Our target is a DUF3788 domain-containing protein from Lachnospiraceae. The site we are looking at is a stretch of beta sheet with exposed aromatic and aliphatic side chains, bordered by loops and helices that carry many lysines.

Here is the target sequence: MDRPLLNDAHIYPTDAVLTSILGNCIEVYQTFTGNLPEYGAKLEWRFYNDGNAWLSKGISKRKTVFWISIWQGFFKVSFHFTQKTRLGVMDLPIANEIKTKMRNEQVKGKLVSLIIDVSESTQLKDVFTLISYKQSCK

And here is the starting design, a minibinder of 66 residues: QSNLEMYEELAPEFFELLGTEIPIEFRALMRDIYQTVKAGEARGDTKDLLEAFVDLMSKGLAAAHQ

Modelled complex:
Amino acid sequence: MDRPLLNDAHIYPTDAVLTSILGNCIEVYQTFTGNLPEYGAKLEWRFYNDGNAWLSKGISKRKTVFWISIWQGFFKVSFHFTQKTRLGVMDLPIANEIKTKMRNEQVKGKLVSLIIDVSESTQLKDVFTLISYKQSCK
Amino acid sequence: QSNLEMYEELAPEFFELLGTEIPIEFRALMRDIYQTVKAGEARGDTKDLLEAFVDLMSKGLAAAHQ
Repeated sequence: MDRPLLNDAHIYPTDAVLTSILGNCIEVYQTFTGNLPEYGAKLEWRFYNDGNAWLSKGISKRKTVFWISIWQGFFKVSFHFTQKTRLGVMDLPIANEIKTKMRNEQVKGKLVSLIIDVSESTQLKDVFTLISYKQSCK
Repeated sequence: QSNLEMYEELAPEFFELLGTEIPIEFRALMRDIYQTVKAGEARGDTKDLLEAFVDLMSKGLAAAHQ
């Protein structure tokens, strides 16, 4: 099974470190993080010993809204929904590709996960739409 | 039995037997949600996500015993 990169607890994921892994995608990442304050969201990077990787939470008003993991040449933004809150995703003004992925995602009991592989700046509008939606979930 | 108690009961065996079969970031999420609810800091749908993780662990362990 493939796993995210950033596997050394002693090497914090600075922009320099991220550039070495993301390559050209670093510009997409920096655009994403630069716009997060507009959504009241902050990143919190931690090293997770049981997964042996640096991961970031995206936090807004003390609620975890999304997760970031770093891969070779791209990053993932992950959202987690319940059976109740997954239904609203289908009504969002986002690409049909994302809705199809959500529709085809096998429900693991009461959990539905939506993972966006972000490599292009054109994807960010949909990612922020999802962030706003998740912020509204109760 | 609360979802916190169920998580604490199921998680050691779940991670020992099935932990390598789930993505690393998903394992981190499960623990983060548990710790957030345990600390009394849950917001929005966070408690519902804990319930979903307990359900996932219960079903995963049941399948592993076949």

The binder lays its second and third helices against the site. We will rank a series of variants, each against its parent, meaning the best design so far, and a mutation carries forward only when its variant becomes the new parent. Every structure and every effect on binding is a prediction model's presumably sensible guess, and none is measured.

## Variant 1: F26Y and R27E

We begin with two mutations in binder helix 2. In the parent, F26 rests against the target's H80 and L111, while R27 donates a hydrogen bond to the backbone of target D50. With F26Y and R27E installed, the design is predicted to be an inferior binder.

The model cannot place it reliably, so we have no new contacts to read. Glutamate may be repelled by D50, or the tyrosine hydroxyl may not fit, and this pair cannot tell us which.

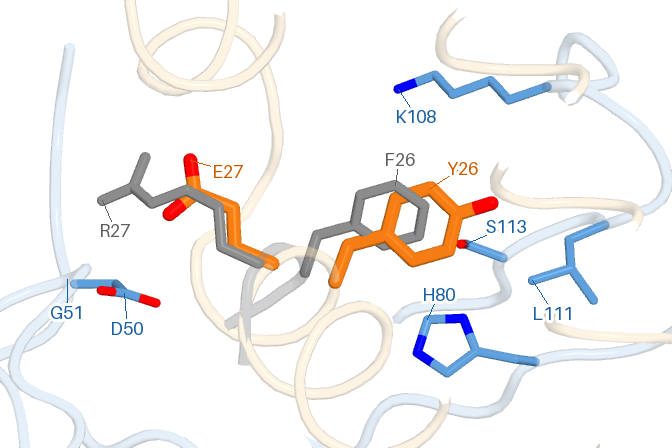
F26Y and R27E near target D50, H80 and L111, with old side chains in gray, new ones in orange and target residues in blue. The close-ups each come from a single predicted structure, whose polar contacts are dashed; some don't hold up in repeat predictions, and the text doesn't count them.

## Variant 2: D55N

In helix 3, binder D55 lies against target K110. The D55N variant is predicted to engage the target far less strongly than the parent does.

No dependable binding arrangement emerges. Asparagine has nearly the shape of aspartate but lacks its charge, so the likely loss is attraction to this lysine-bearing loop.

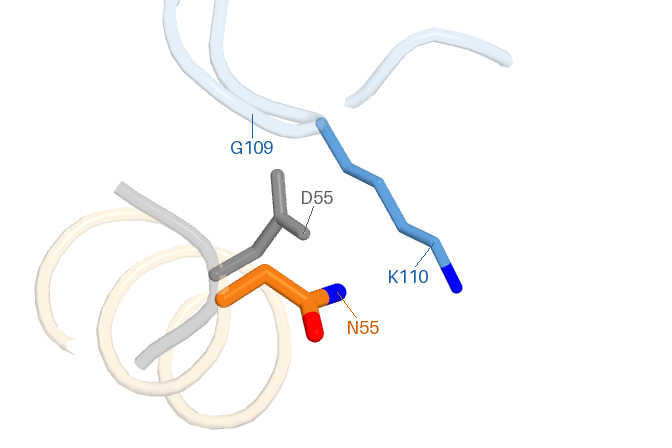
D55N beside target G109 and K110.

## Variant 3: I22L

Binder I22 sits in a loop and only grazes target M1. For I22L, predicted affinity is flat, and we keep the parent.

The leucine makes no lasting contact with the target. Moving a branch on such a peripheral side chain probably matters little.

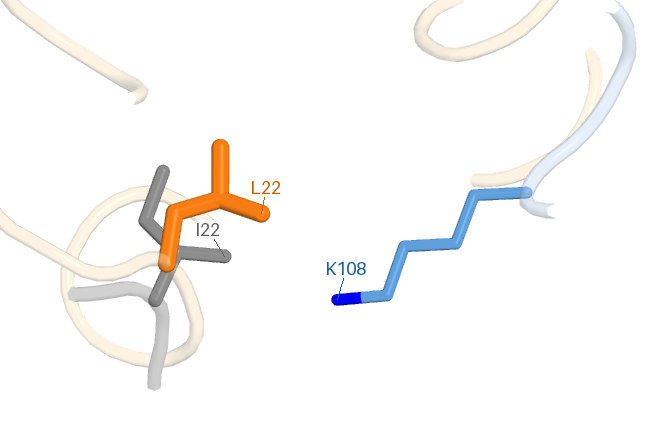
I22L, shown with target K108.

## Variant 4: D32I

Now look at D32, in binder helix 2. It leans on target K57 and W67, forms a salt bridge with K57 and hydrogen-bonds to T64. With D32I in place, we expect a far poorer binder.

The modelled complex becomes uncertain. Isoleucine can supply neither the salt bridge nor the hydrogen bond, and hydrophobic contact with the tryptophan is apparently no substitute.

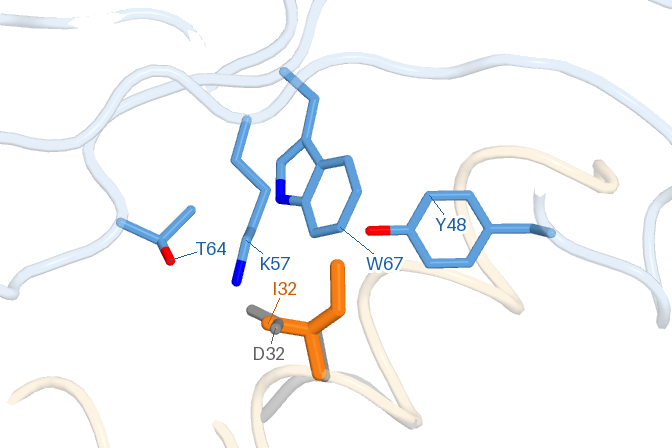
D32I overlaid on the parent's pose, among target Y48, K57, T64 and W67.

## Variant 5: D45Y and A52W

Both of these mutations fall in binder helix 3. D45 forms salt bridges with target K63 and K134, and A52 tucks against target K110 and L111. The variant carrying D45Y and A52W is computed to hold the target much more weakly than the parent.

Its position on the target is unresolved. Tyrosine gives up the charge pairing, and tryptophan may be too bulky for the space that alanine occupies. Either could be enough.

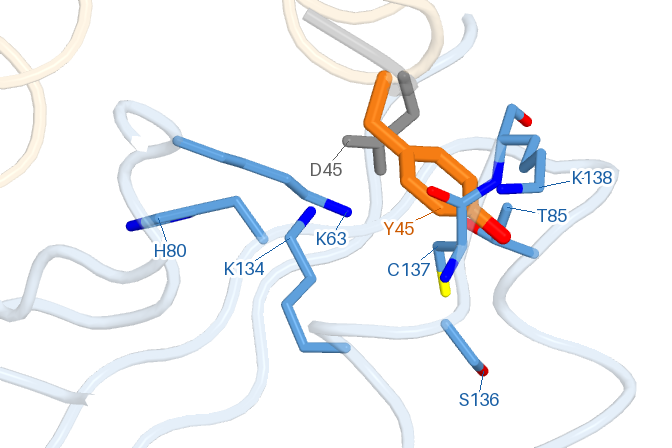
D45Y overlaid on the parent's pose, near target K63, K134 and K138.

## Variant 6: R31G

From helix 2, binder R31 reaches out to make a salt bridge with target D50. For R31G, predicted affinity is sharply down.

The model offers no trustworthy complex. Glycine removes the charged side chain and also tends to destabilize helices, so both the contact and its support may suffer.

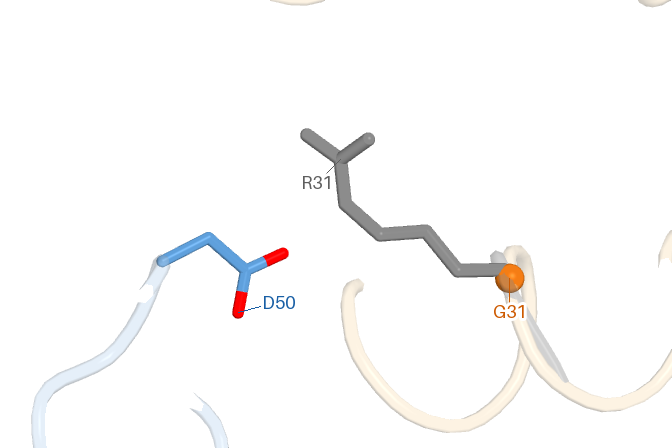
R31G opposite target D50.

## Variant 7: D45L

Here binder D45, the partner of target K63 and K134, changes on its own. With D45L installed, the design is predicted to be a greatly inferior binder.

We cannot read contacts from its uncertain placement, but this time the effect belongs to a single position. The likely problem is that an uncharged, greasy side chain leaves both lysines without their partner.

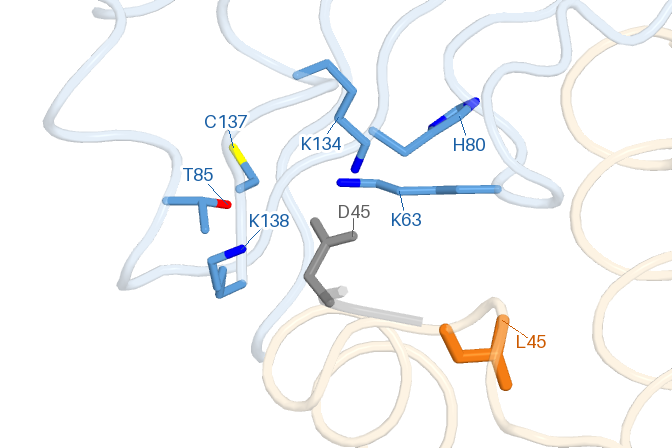
D45L overlaid on the parent's pose, with target K63, K134, C137 and K138.

## Variant 8: G44I

Next door, binder G44 begins helix 3 and brushes target K63, C137 and K138. The G44I variant is modelled as engaging the target less strongly than the parent.

It has no well-defined place on the target, and those faint contacts do little to explain why. Perhaps a bulky, beta-branched residue distorts the entry into the helix.

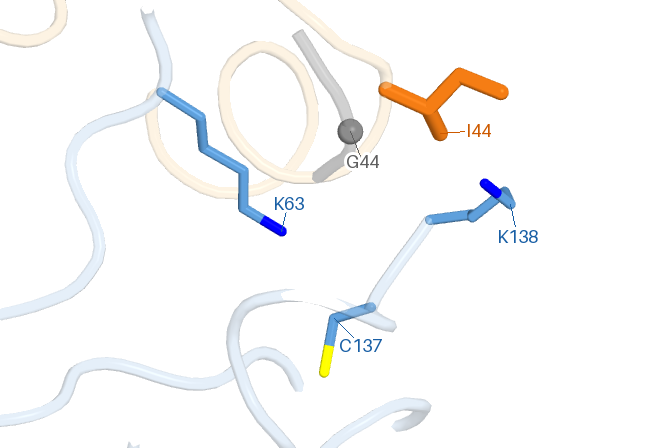
G44I overlaid on the parent's pose, near target K63, C137 and K138.

## Variant 9: R43D

In the loop between helices 2 and 3, binder R43 lies against target R62, another positively charged residue. For R43D, predicted affinity is up by a wide margin, and this variant becomes the parent.

The aspartate contacts target K63 and K138 and makes a salt bridge with K63. Nearby, binder D45 gains contact with target C137 and a backbone-to-backbone hydrogen bond with K138, while farther off, binder I24 reaches target Y48. Trading repulsion for attraction probably lets the loop settle against this basic edge.

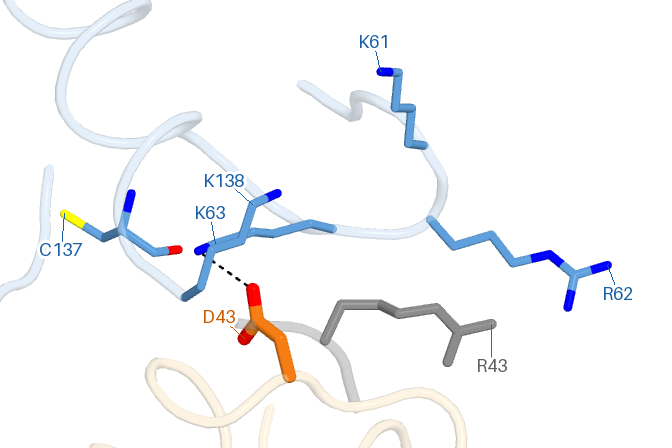
R43D among target R62, K63 and K138.

## Variant 10: T20D

With R43D on board, we turn to binder T20 in helix 1, which just skims target M1. With T20D added, we expect an equivalent binder, so the parent stands.

The aspartate skims M1 in the same way. An extra negative charge seems to offer little where it has no positive partner.

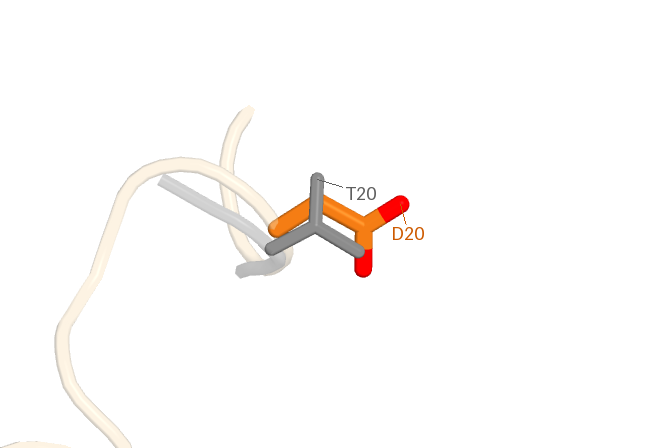
T20D, with no target residue close enough to be drawn.

## Variant 11: G44D

We return to binder G44, which in this parent has only a glancing contact with target K138. The G44D variant is predicted to engage the target about as strongly as the parent, and it is not carried forward.

The aspartate remains at the fringe of K138, without a salt bridge, and binder E25 picks up target P4. So glycine is not essential here. Aspartate may suit the start of a helix better than isoleucine, although the two are tested in different parents.

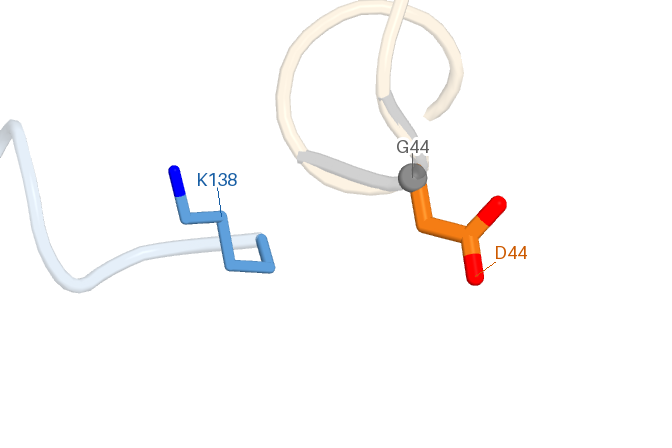
G44D beside target K138.

## Variant 12: F26T and L29A

These helix 2 positions face the sheet. Binder F26 now rests on target L111, and binder L29 on target W67 and H80. For F26T with L29A, predicted affinity is up, and both mutations join R43D in the parent.

T26 touches H80 and hydrogen-bonds to it, while A29 still reaches W67 and H80. Binder E25 gains contact with W67, and binder D55 gains a hydrogen bond to the backbone of target K110. Binder R27 exchanges its hydrogen bond to the backbone of target D50 for packing against that residue, and binder I24 lets go of target Y48 and A53. Smaller side chains may seat the helix more snugly, but we cannot credit either mutation alone.

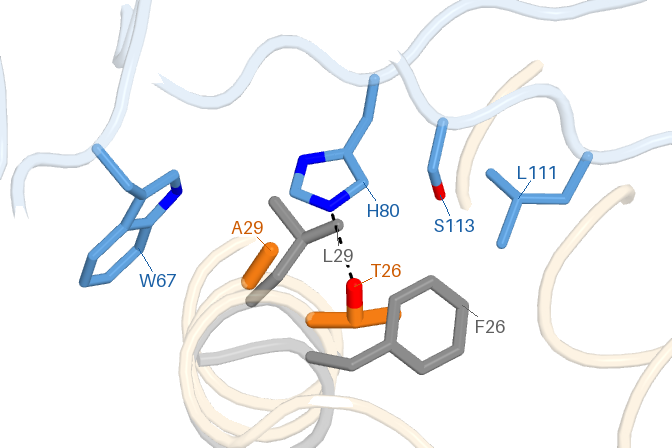
F26T and L29A facing target W67, H80 and L111.

## Variant 13: S2T

Binder S2, near the amino terminus, has no persistent contact with the target. With S2T installed, the design is modelled as an equivalent binder, and we retain serine.

Threonine finds no partner either, which probably explains the tie. Binder L56 gains contact with target K108, to no evident benefit.

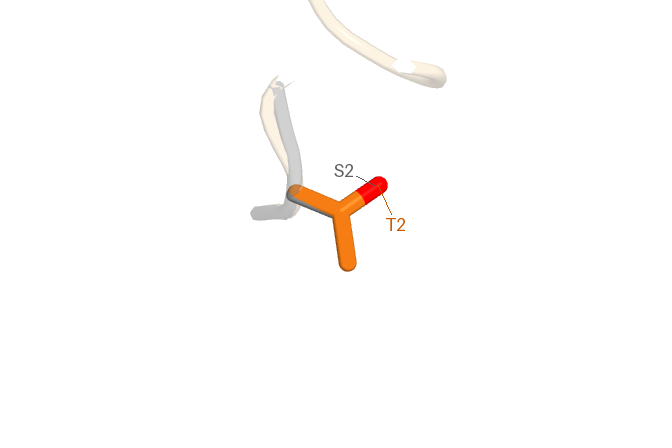
S2T, with no target residue within drawing distance.

## Variant 14: I22M and L49F

The binder's loop residue I22 now makes no regular target contact, whereas L49, in helix 3, nestles against target H80, F81 and T82. The variant with I22M and L49F is predicted to bind far less strongly than the parent.

M22 stays clear of the target. F49 keeps the leucine's contacts and adds target L111, but binder A52 loses L111, and binder D55 loses its hydrogen bond to target K110. The larger ring may be wedging helix 3 away. That makes L49F the likelier cause, though it is not tested alone.

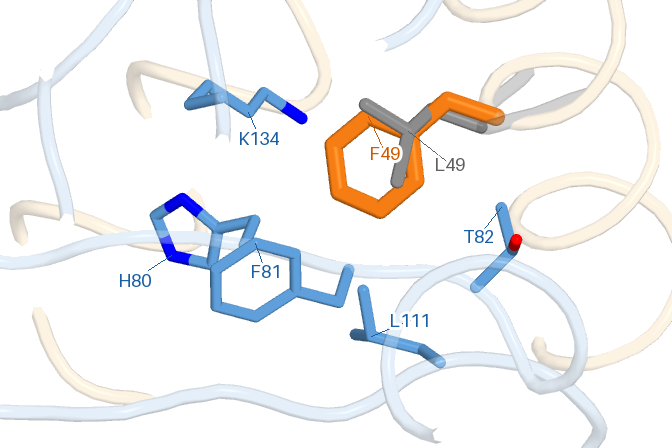
L49F against target H80, F81, T82 and L111.

## Variant 15: F15W and K59H

Binder F15, in helix 1, lightly touches target D50, and binder K59, in helix 3, grazes target G109. For F15W with K59H, computed affinity is level, and neither is kept.

Neither new side chain holds a target contact. Elsewhere, binder M30 gains target H80 and L111, and binder L56 also gains L111. Against that, binder E25 loses target W67, binder F53 loses L111, and binder D55 loses its hydrogen bond. These shifts may simply cancel.

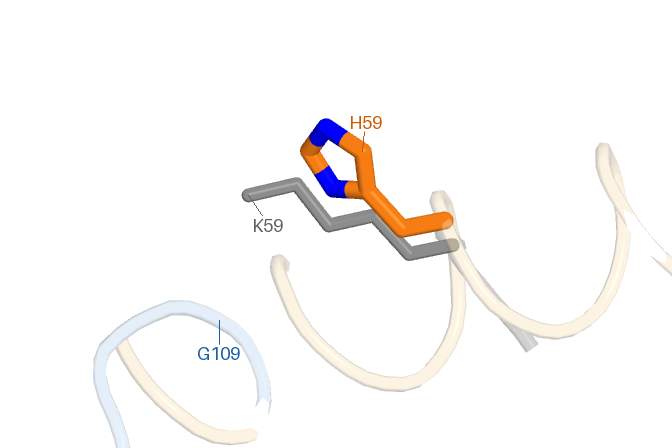
K59H near target G109.

## Variant 16: I24R and D45K

In helix 2, binder I24 sits against target P4, G51 and L55. Binder D45 pairs with target K63 and K134, touches C137 and K138, and shares a backbone hydrogen bond with K138. With I24R and D45K installed, we expect an inferior binder.

R24 contacts target R3, P4 and G51 and hydrogen-bonds to the G51 backbone. K45 contacts target T85, C137 and K138, but the salt bridges are gone. Binder T26 and D43 also lose some packing. A lysine among lysines is a plausible culprit, consistent with D45L, although placing R24 beside another arginine may contribute.

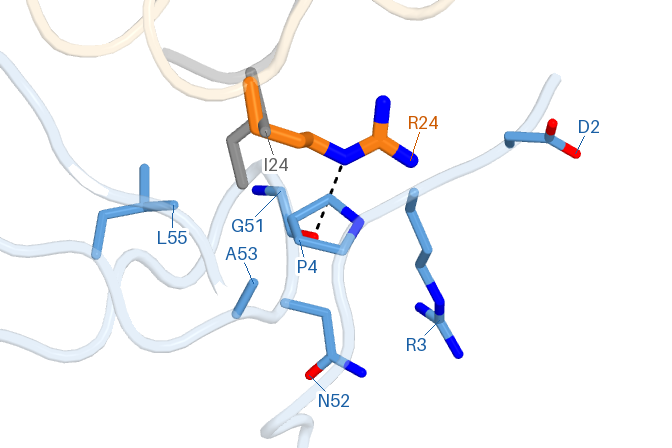
I24R among target R3, P4, G51 and L55.

## Variant 17: A29I and F53I

Binder A29 fits against target W67 and H80, and binder F53, in helix 3, leans on target L111. The variant with A29I and F53I is computed to engage the target less strongly than the parent.

I29 keeps the same partners, but binder T26 loses both its packing and its hydrogen bond with H80, and binder E25 loses W67. I53 scarcely reaches L111. Binder R27 regains its hydrogen bond to the backbone of target D50. Extra bulk at 29 may lift the helix, which would fit the earlier result with L29A, but the shorter reach at 53 could matter too.

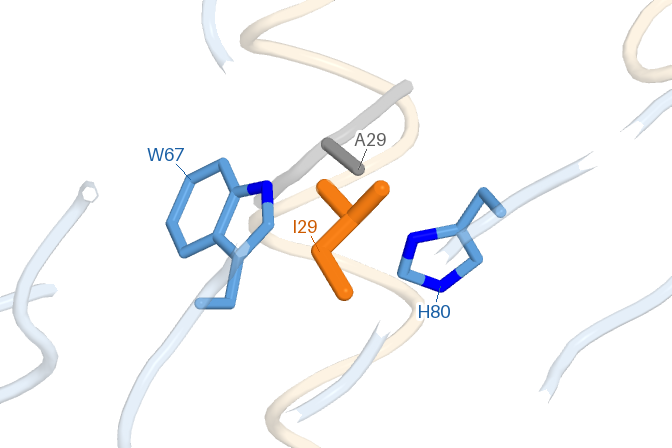
A29I facing target W67 and H80.

## Variant 18: I22L

We meet I22L again, now in a parent where this binder loop residue has no stable target contact. Predicted affinity comes out flat, so isoleucine stays.

Leucine likewise remains off the interface, presumably the reason it is tolerated in both parents. Binder D55 loses its hydrogen bond to target K110 at no apparent cost, suggesting that its charge matters more than that particular bond.

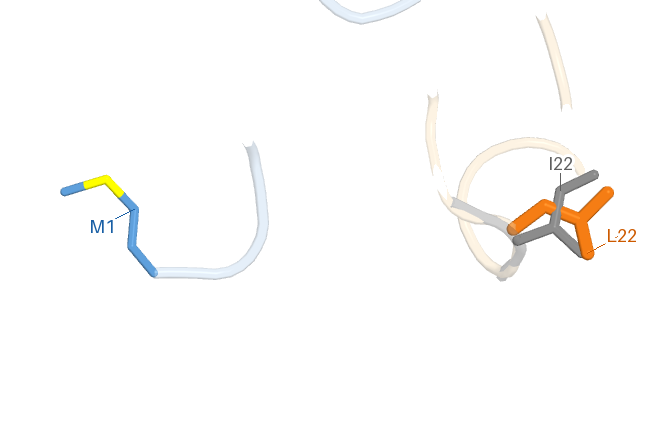
I22L, shown with target M1.

## Variant 19: L17T and E51K

Binder L17, in helix 1, has no consistent target partner, while E51, in helix 3, forms a salt bridge with target K110. With L17T and E51K installed, the design is predicted to be an equivalent binder, and the parent is unchanged.

Neither new residue keeps hold of the target. Binder L56 gains target L111, and binder E25 loses target W67. The lost salt bridge appears dispensable, perhaps because binder D55 is also available to K110.

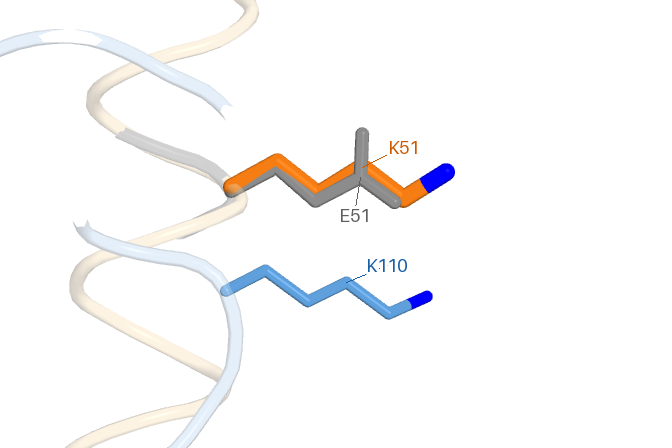
E51K beside target K110.

## What the predictions favor

The best design overall is variant 12, which carries F26T, L29A and R43D. It has a confidently modelled interface and is predicted to bind far better than the start.

Here is its sequence: QSNLEMYEELAPEFFELLGTEIPIETRAAMRDIYQTVKAGEADGDTKDLLEAFVDLMSKGLAAAHQ

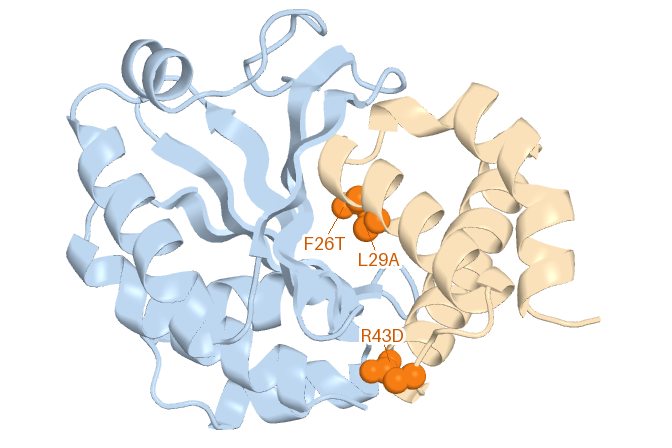
The whole final complex, with the target in pale blue, the binder in pale orange and the side chains that differ from the start as orange spheres.

So what does this target want from a binder? First, the predictions favor acidic side chains at specific places around its basic rim: binder D32 against target K57 and T64, D43 against K63, D45 between K63 and K134, and D55 beside K110. At the target's acidic D50 the preference reverses, and binder R31 supplies the positive charge, with R27 alongside. Placement matters, since extra acids at binder positions 20 and 44 bring no predicted gain, and E51 appears replaceable.

Second, over the sheet they favor a compact fit. Binder T26 and A29, supported as a pair, put a small hydrogen-bonding residue at target H80 and a small nonpolar one against W67 and H80. Binder L49, A52 and F53 provide hydrophobic packing from target H80 across to L111, though our evidence for each comes only from double mutations.

Finally, the predictions argue against arginine at binder position 43, against removing the charge at 31, 32, 45 or 55, and against isoleucine at 44. More tentatively, they argue against added bulk at 29, 49 and 52, where a larger side chain may cost its neighbors their contacts.